# Antibody Substitutions against the Chaperone TorD

The target is the cytoplasmic chaperone TorD from Enterobacterales, and the binder is an antibody Fv with two chains, VH and VL.

Target sequence: MGKPMTTELSALKEAIALAGSQSELARRISKLTCTNVKQQQVWNWVNRSQKTPSKHVIAIESVTGVSRSKLRPDLYPS

Starting binder sequence: VH: EVQLAESGGGLVQPGGSLRLSCAASGFTFSKYDMHWVRQVTGNGLEWVSTITDTGSAYYSDSVKGRFTVSRENAKNALFLQINGLRAGDTAVYYCARDQLLAYSSLDLWGRGTLVTVSS VL: DIQMTQSPSSLSASLGDRVTITCRASQTVYTGLNWYQQKPGKAPKLLIYGASKLQIGVPSRFSGSGSGTDFTLTISSLQPEDFATYYCQQRGIGFKSTFGQGTRLEIK

Predicted structure:
Amino acid sequence: MGKPMTTELSALKEAIALAGSQSELARRISKLTCTNVKQQQVWNWVNRSQKTPSKHVIAIESVTGVSRSKLRPDLYPS
Amino acid sequence: EVQLAESGGGLVQPGGSLRLSCAASGFTFSKYDMHWVRQVTGNGLEWVSTITDTGSAYYSDSVKGRFTVSRENAKNALFLQINGLRAGDTAVYYCARDQLLAYSSLDLWGRGTLVTVSS
Amino acid sequence: DIQMTQSPSSLSASLGDRVTITCRASQTVYTGLNWYQQKPGKAPKLLIYGASKLQIGVPSRFSGSGSGTDFTLTISSLQPEDFATYYCQQRGIGFKSTFGQGTRLEIK
Repeated sequence: MGKPMTTELSALKEAIALAGSQSELARRISKLTCTNVKQQQVWNWVNRSQKTPSKHVIAIESVTGVSRSKLRPDLYPS
Repeated sequence: EVQLAESGGGLVQPGGSLRLSCAASGFTFSKYDMHWVRQVTGNGLEWVSTITDTGSAYYSDSVKGRFTVSRENAKNALFLQINGLRAGDTAVYYCARDQLLAYSSLDLWGRGTLVTVSS
Repeated sequence: DIQMTQSPSSLSASLGDRVTITCRASQTVYTGLNWYQQKPGKAPKLLIYGASKLQIGVPSRFSGSGSGTDFTLTISSLQPEDFATYYCQQRGIGFKSTFGQGTRLEIK
């Protein structure tokens, strides 16, 4: 049995699935925040950081409905 | 003043086609994802199609291959081309605005246009 | 696809009653759940979004609750204008929305 995925990573993957893809999530964040988030950055969040960057938590909640407290419970305790 | 208005419904024979239109006013149309939802008289609501603000289209399995959604943002207009019509396509067709992608909460609806496919 | 089952399919209630309508999903709903009111001959009207958020212009007697698979719409004190059919709705992957079959609320 493999190690369980962290709650933070699970929430981020849920957000990506709800947006449709890493590319679509990046596009929606970029539009909402007037920035240039790229798919490669989202890939890095999943595969390297394994958590949502603090800068984008609110935007991802706004786009996907996945709560900030699920994405980053360390920053937004319930 | 913020409104959607559907048109183009009518009576058609099986296998026929119609082009439904939805005119938007009072808001920045190009900003929103838009949906088509239909309702058989006396029955529930069924999602038909979605088109994103950038023009990507999605369809329910029941209409895929027969229906085409499009938008002309410069004209504040949404369209649904409905081909190969069957008795099961008889319904009131609504256009609706997606308030928030996260929920697909449809905060603005038109009055609907009736499509009747003769049996 | 997620199926949404509403209960009851219809009910009668008196003015001033507290009314509860439930919606059960066949799978966990993560995006929240929307509730609509529809009166005969009219388009649906959004009441609640994201399970519990009250839409602007909707009276505070309407409330929503629930998570996971079980969701509830409550009308705290039934008014004459609340006679309608109510639908729940959720959004899945690829914009595949699913609506409940509806609950018809009659006033005694």

Every structure and every binding outcome below is a computed estimate drawn from predicted interfaces; none has been measured. Residues are numbered sequentially along each chain, not by an antibody scheme.

## VL Y30->F / I93->E

Q: The starting design is the current lead. In it, VL Y30 (CDR-L1) packs against target E14, and VL I93 (CDR-L3) packs against target A17. What happens when Y30 loses its hydroxyl and I93 becomes acidic?

A: The pair is expected to be a weaker binder, so the lead stays unchanged. The model gives no reliable placement for either new side chain. A likely factor is the charge that I93->E puts beside nonpolar A17, but the two substitutions came together and their effects cannot be separated.

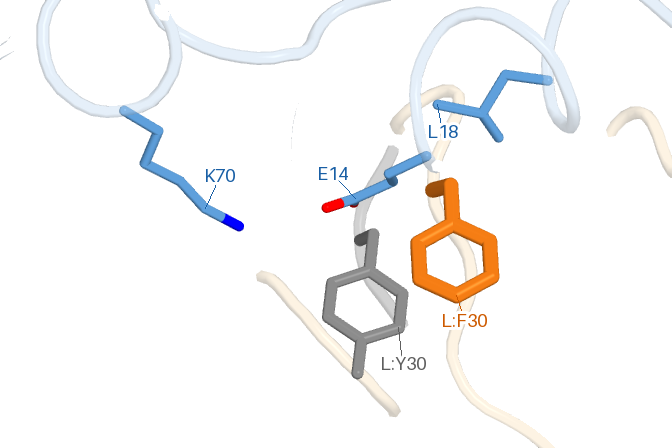
Close-up of VL Y30->F, with the old side chain gray, the new one orange and target residues E14, L18 and K70 blue. Dashes in these pictures mark polar contacts in a single prediction; the text goes by what most predictions agree on, which may be fewer bonds.

## VL T31->K

Q: VL T31 (CDR-L1) is a small side chain resting against target L18. Would a long, positively charged lysine serve better there?

A: The predicted effect is negative, and the substitution is not kept. The new contacts cannot be read with any confidence. Lysine is much larger than threonine, so a lack of room beside L18 is one plausible reason.

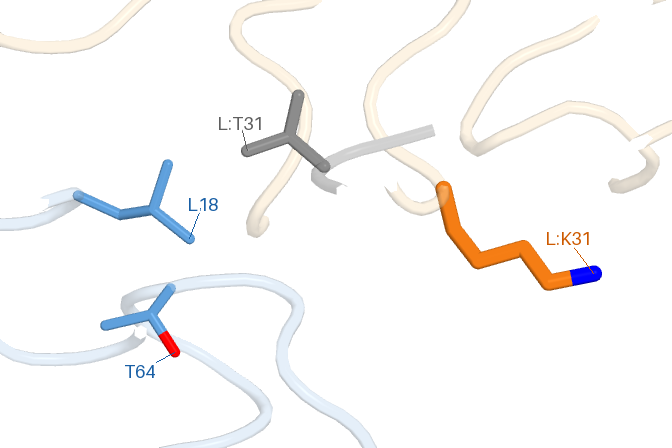
Close-up of VL T31->K, laid onto the earlier design's pose, with target residues L18 and T64.

## VH A102->L

Q: VH A102 (CDR-H3) forms a backbone-to-backbone hydrogen bond with target V63, and its small side chain packs against target T64. Does a larger hydrophobic residue add to this?

A: By the model, this variant is less likely to bind, and A102 remains in the lead. No dependable position emerges for the leucine. Its extra bulk may not fit where the two backbones run so close together.

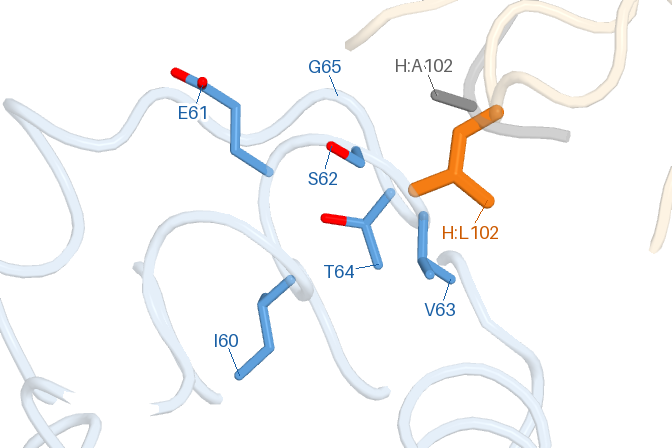
Close-up of VH A102->L, laid onto the earlier design's pose, with target residues I60, E61, S62, V63, T64 and G65.

## VH Y103->F / VL Y30->N

Q: VH Y103 (CDR-H3) makes only slight contact with target G65, while VL Y30 packs against target E14. One substitution removes a hydroxyl; the other swaps an aromatic ring for a small polar group. What is the net effect?

A: The pair is predicted to be tolerated, with binding about level with the current lead, so it is not carried forward. The binder shifts on the target. VH F103 now packs against target A19, R28 and V63, and VL N30 hydrogen-bonds to E14. VH D33 gains a salt bridge with R27, VH T52 packs on R27 and VH D53 packs on K31, but VH A102 loses T64 and VL I93 loses A17. Gains and losses may roughly cancel; neither substitution can be judged alone.

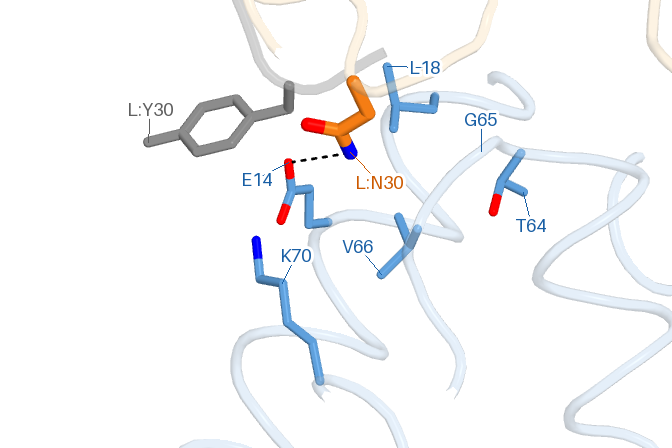
Close-up of VL Y30->N, with target residues E14, L18, T64, G65, V66 and K70.

## VH D33->M

Q: VH D33 (CDR-H1) forms a salt bridge with target R28. Can an uncharged, flexible methionine replace it?

A: This variant is expected to be a weaker binder, and D33 is retained. The methionine has no trustworthy modelled position. It cannot form a salt bridge with R28, and that lost charge pairing probably contributes to the result.

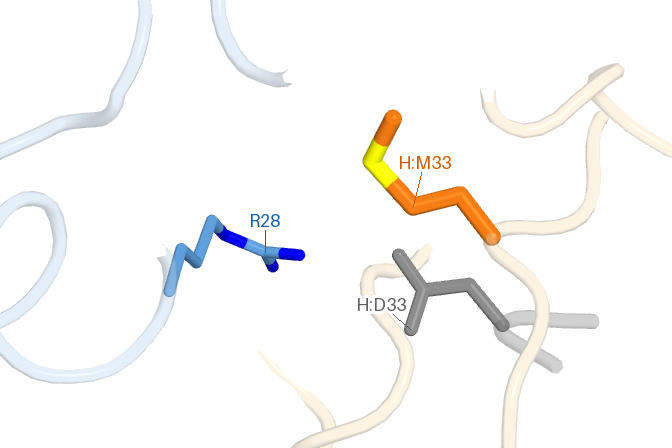
Close-up of VH D33->M, with target residue R28.

## VL R91->W

Q: The side chain of VL R91 (CDR-L3) hydrogen-bonds to the backbone of target L18. What if a broad aromatic tryptophan takes its place?

A: The substitution is predicted to diminish binding and is dropped. Its contacts are too uncertain to describe. Tryptophan's bulk may be poorly accommodated beside L18.

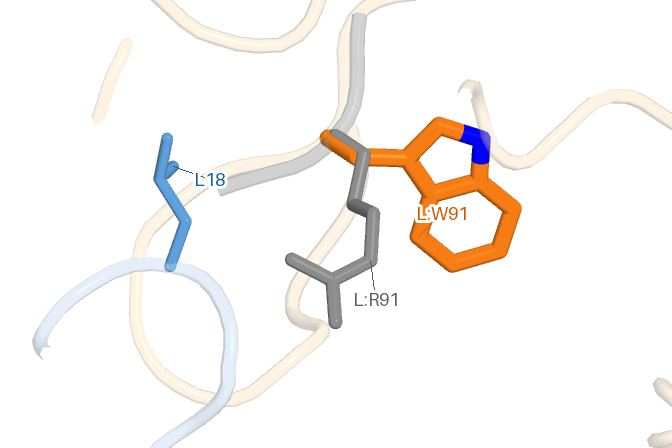
Close-up of VL R91->W, laid onto the earlier design's pose, with target residue L18.

## VL T31->L

Q: Lysine has already been tried at VL T31, which packs against target L18. Leucine is uncharged and hydrophobic, like L18 itself. Does that change the answer?

A: It does not: the variant is again predicted to be damaging, and T31 stays. The model places the leucine no more reliably than the lysine. Both replacements are larger than threonine, so size may matter more here than charge.

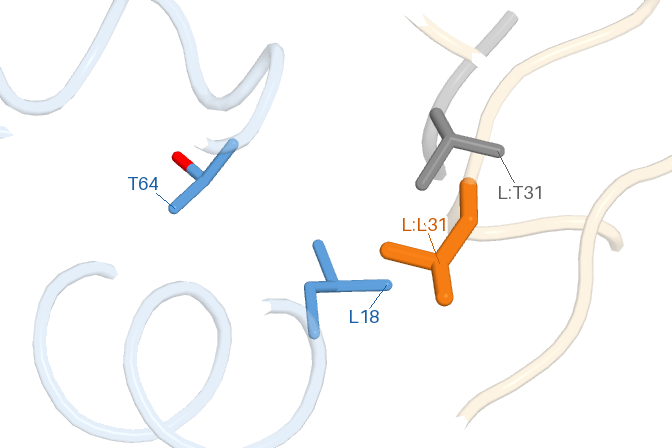
Close-up of VL T31->L, laid onto the earlier design's pose, with target residues L18 and T64.

## VH D98->E / VL F95->E

Q: VH D98 (CDR-H3) has no steady contact with the target, and VL F95 (CDR-L3) only grazes target R28. One substitution lengthens an existing acid; the other turns an aromatic ring into an acid. How does the pair fare?

A: The pair is predicted to be advantageous and becomes the current lead. VH E98 forms a salt bridge with R28. VL E95 hydrogen-bonds to S21 and packs on E24, despite their like charges. The binder also shifts: the backbone of VH K31 hydrogen-bonds to target K31, and VH D33 gains salt bridges with R27 and K31, while VL I93 loses A17. More acid facing a basic patch is a reasonable explanation, though this variant does not divide the credit.

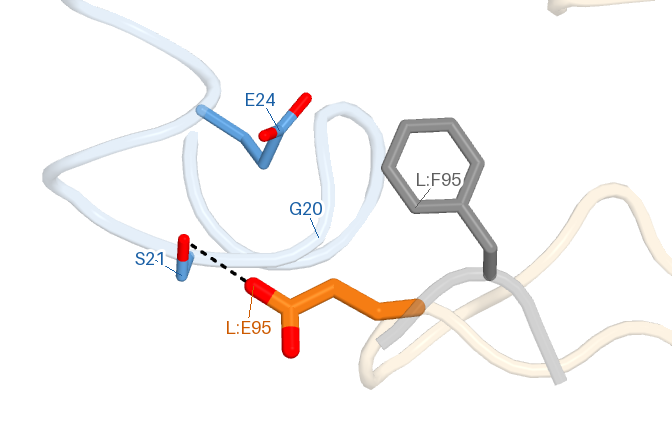
Close-up of VL F95->E, with the old binder laid onto the new pose and target residues G20, S21 and E24.

## VH Y58->R

Q: In the current lead, VH Y58 (CDR-H2) hydrogen-bonds to target E24. Is a positively charged arginine a good exchange for that tyrosine?

A: By the model, the variant is more likely to bind, and R58 joins the lead. Yet the arginine makes only marginal contact with E24 in this pose, while VL I93 regains its packing on A17. Attraction between opposite charges may help, but the contacts seen here do not establish it.

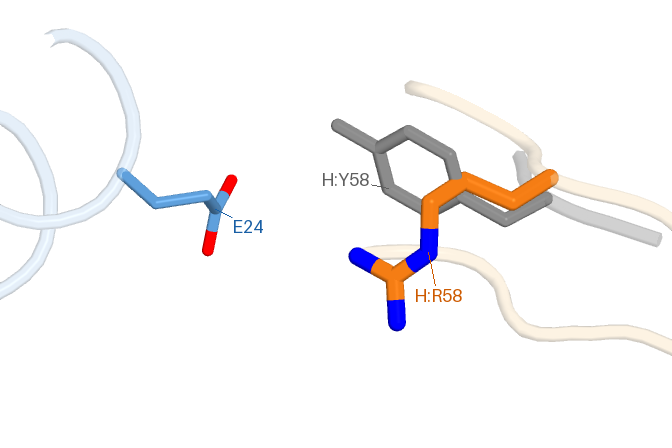
Close-up of VH Y58->R, with target residue E24.

## VL Y30->E

Q: VL Y30 now packs against target E14, A17 and L18. What would a glutamate do in its place?

A: The predicted effect is strongly negative, a large drop from the current lead, so Y30 is kept. No credible placement is available for the glutamate. It would bring a negative charge towards acidic E14 and give up the ring that packs on A17 and L18, which probably explains much of the loss.

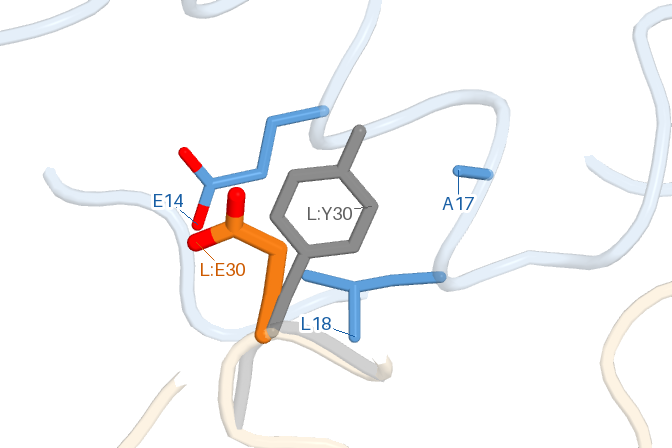
Close-up of VL Y30->E, laid onto the earlier design's pose, with target residues E14, A17 and L18.

## VL R91->H

Q: VL R91 still hydrogen-bonds to the backbone of target L18 and packs on L18 and A19, but it also sits near like-charged R28. Is histidine, which is smaller and usually less charged, an improvement?

A: The substitution is predicted to boost binding and is carried forward. H91 itself touches L18 only lightly. Nearby, VL G92 gains a backbone-to-backbone hydrogen bond with G20, and VL E95 packs on S21. Easing the repulsion from R28 may help, without the bulk that tryptophan brought to this position.

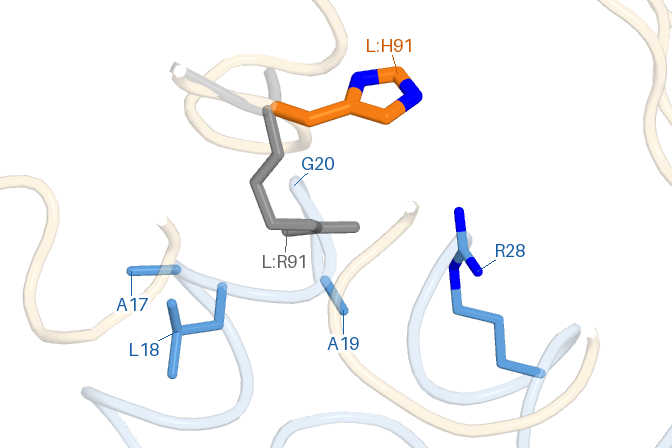
Close-up of VL R91->H, with target residues A17, L18, A19, G20 and R28.

## VH E98->D

Q: VH E98 forms a salt bridge with target R28. Does the shorter aspartate, with the same charge, do the job equally well?

A: It is expected to be a weaker binder, so E98 stays in the lead. D98 has only faint contact with R28. The shorter side chain probably reaches the arginine less well, which suggests that length matters here as well as charge.

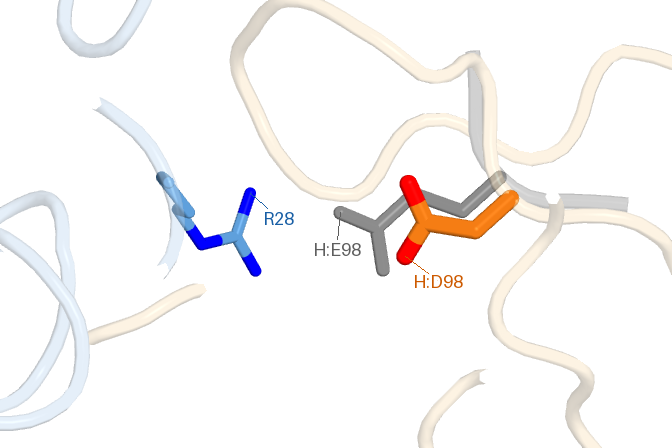
Close-up of VH E98->D, with target residue R28.

## VH Y32->R

Q: VH Y32 (CDR-H1) lies at the edge of target K31, with little contact. What follows from placing an arginine there?

A: Predicted binding is essentially unchanged, and the substitution is not adopted. R32 has the same slight contact with K31. Elsewhere, VH A102 gains packing on V63 and T64, while VH L101 loses L32 and VH Y103 loses T64. The contacts give no clear reason for preferring either residue.

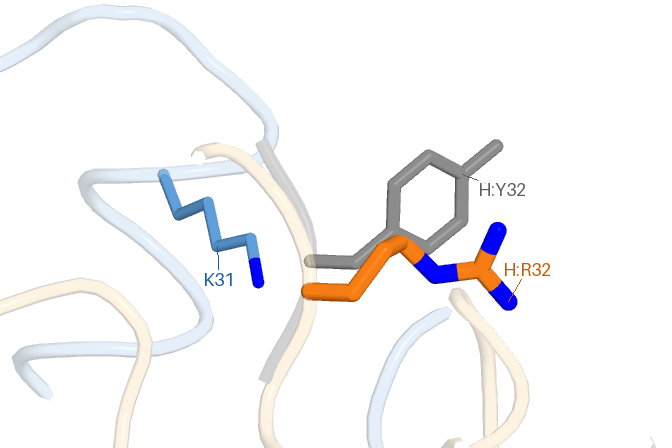
Close-up of VH Y32->R, with target residue K31.

## VL E95->V

Q: VL E95 packs on target G20, S21 and E24 and hydrogen-bonds to S21, though it sits near the like charge of E24. Would a neutral, hydrophobic valine be better?

A: This variant is predicted to be damaging, and E95 is retained. V95 keeps only its packing on G20. Valine's side chain cannot hydrogen-bond to S21, and that loss probably outweighs any relief from the nearby negative charge.

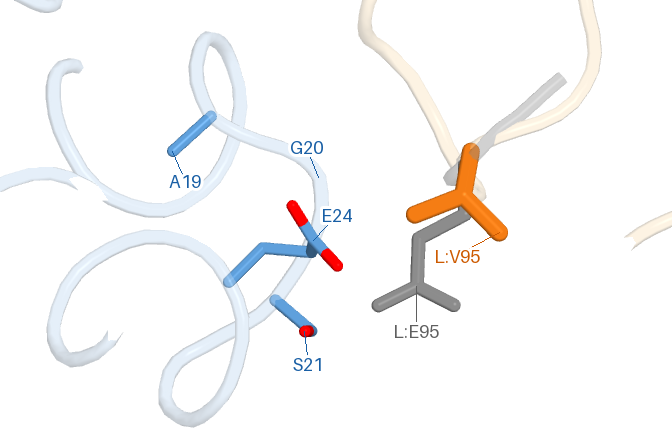
Close-up of VL E95->V, with target residues A19, G20, S21 and E24.

## VH S105->A

Q: VH S105 (CDR-H3) has no steady contact with the target. Can trimming its hydroxyl matter?

A: The predicted effect is positive, and A105 enters the lead. The alanine does not touch the target either. VH A102 gains packing on V63 and T64, while L101 loses L32 and Y103 loses T64. The same exchange accompanied VH Y32->R without a gain, so these contacts do not explain the improvement.

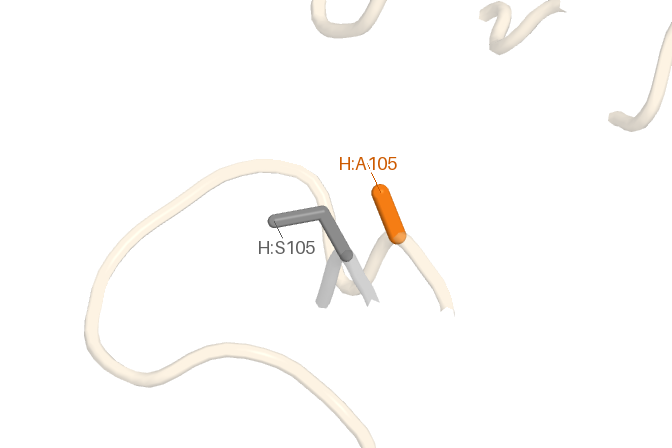
Close-up of VH S105->A, where no target residue is close enough to be drawn.

## The overall best design

The best design is the last lead, carrying VH Y58->R, D98->E and S105->A with VL R91->H and F95->E. It is expected to be a much stronger binder than the starting design.

Final binder sequence: VH: EVQLAESGGGLVQPGGSLRLSCAASGFTFSKYDMHWVRQVTGNGLEWVSTITDTGSARYSDSVKGRFTVSRENAKNALFLQINGLRAGDTAVYYCAREQLLAYSALDLWGRGTLVTVSS VL: DIQMTQSPSSLSASLGDRVTITCRASQTVYTGLNWYQQKPGKAPKLLIYGASKLQIGVPSRFSGSGSGTDFTLTISSLQPEDFATYYCQQHGIGEKSTFGQGTRLEIK

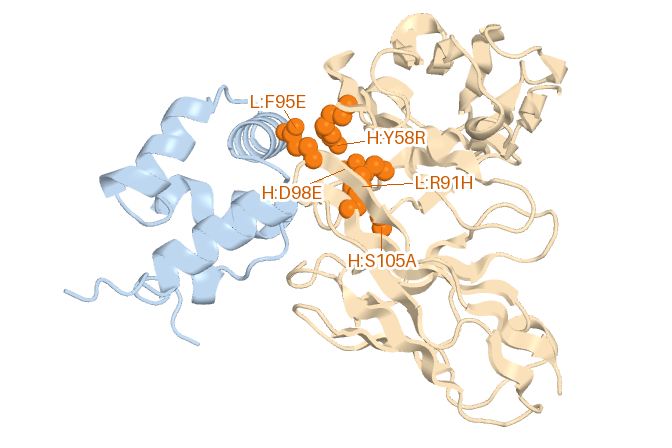
The whole final complex, with the target pale blue, the binder pale orange and the side chains that differ from the start shown as orange spheres.

## What this target wants from a binder

Q: Which features do the predictions favor?

A: They favor acids on VH facing the target's basic patch of R27, R28 and K31. D33 and D53 form salt bridges there in the final model. Methionine at 33 is predicted to weaken binding, and at 98 glutamate is favored over the shorter aspartate. R58 pairs with target E24 in the final model, although that salt bridge was not evident when the substitution was introduced.

The helix surface around E14, A17 and L18 appears to suit a neutral aromatic residue at VL 30 and a hydrophobic one at VL 93. Glutamate at 30 is the clearest thing to avoid. The evidence on phenylalanine and asparagine at 30, and on glutamate at 93, is less certain because each was tested as part of a pair.

Small residues look best at VL T31 and VH A102, where every larger replacement tried is predicted to hurt. At VL 91, histidine is favored over arginine, and tryptophan was unfavorable in the starting design. At VL 95, a side chain able to hydrogen-bond to S21 is favored over valine; the original phenylalanine was never compared on its own. Alanine at VH 105 is also favored, for reasons the contacts do not reveal.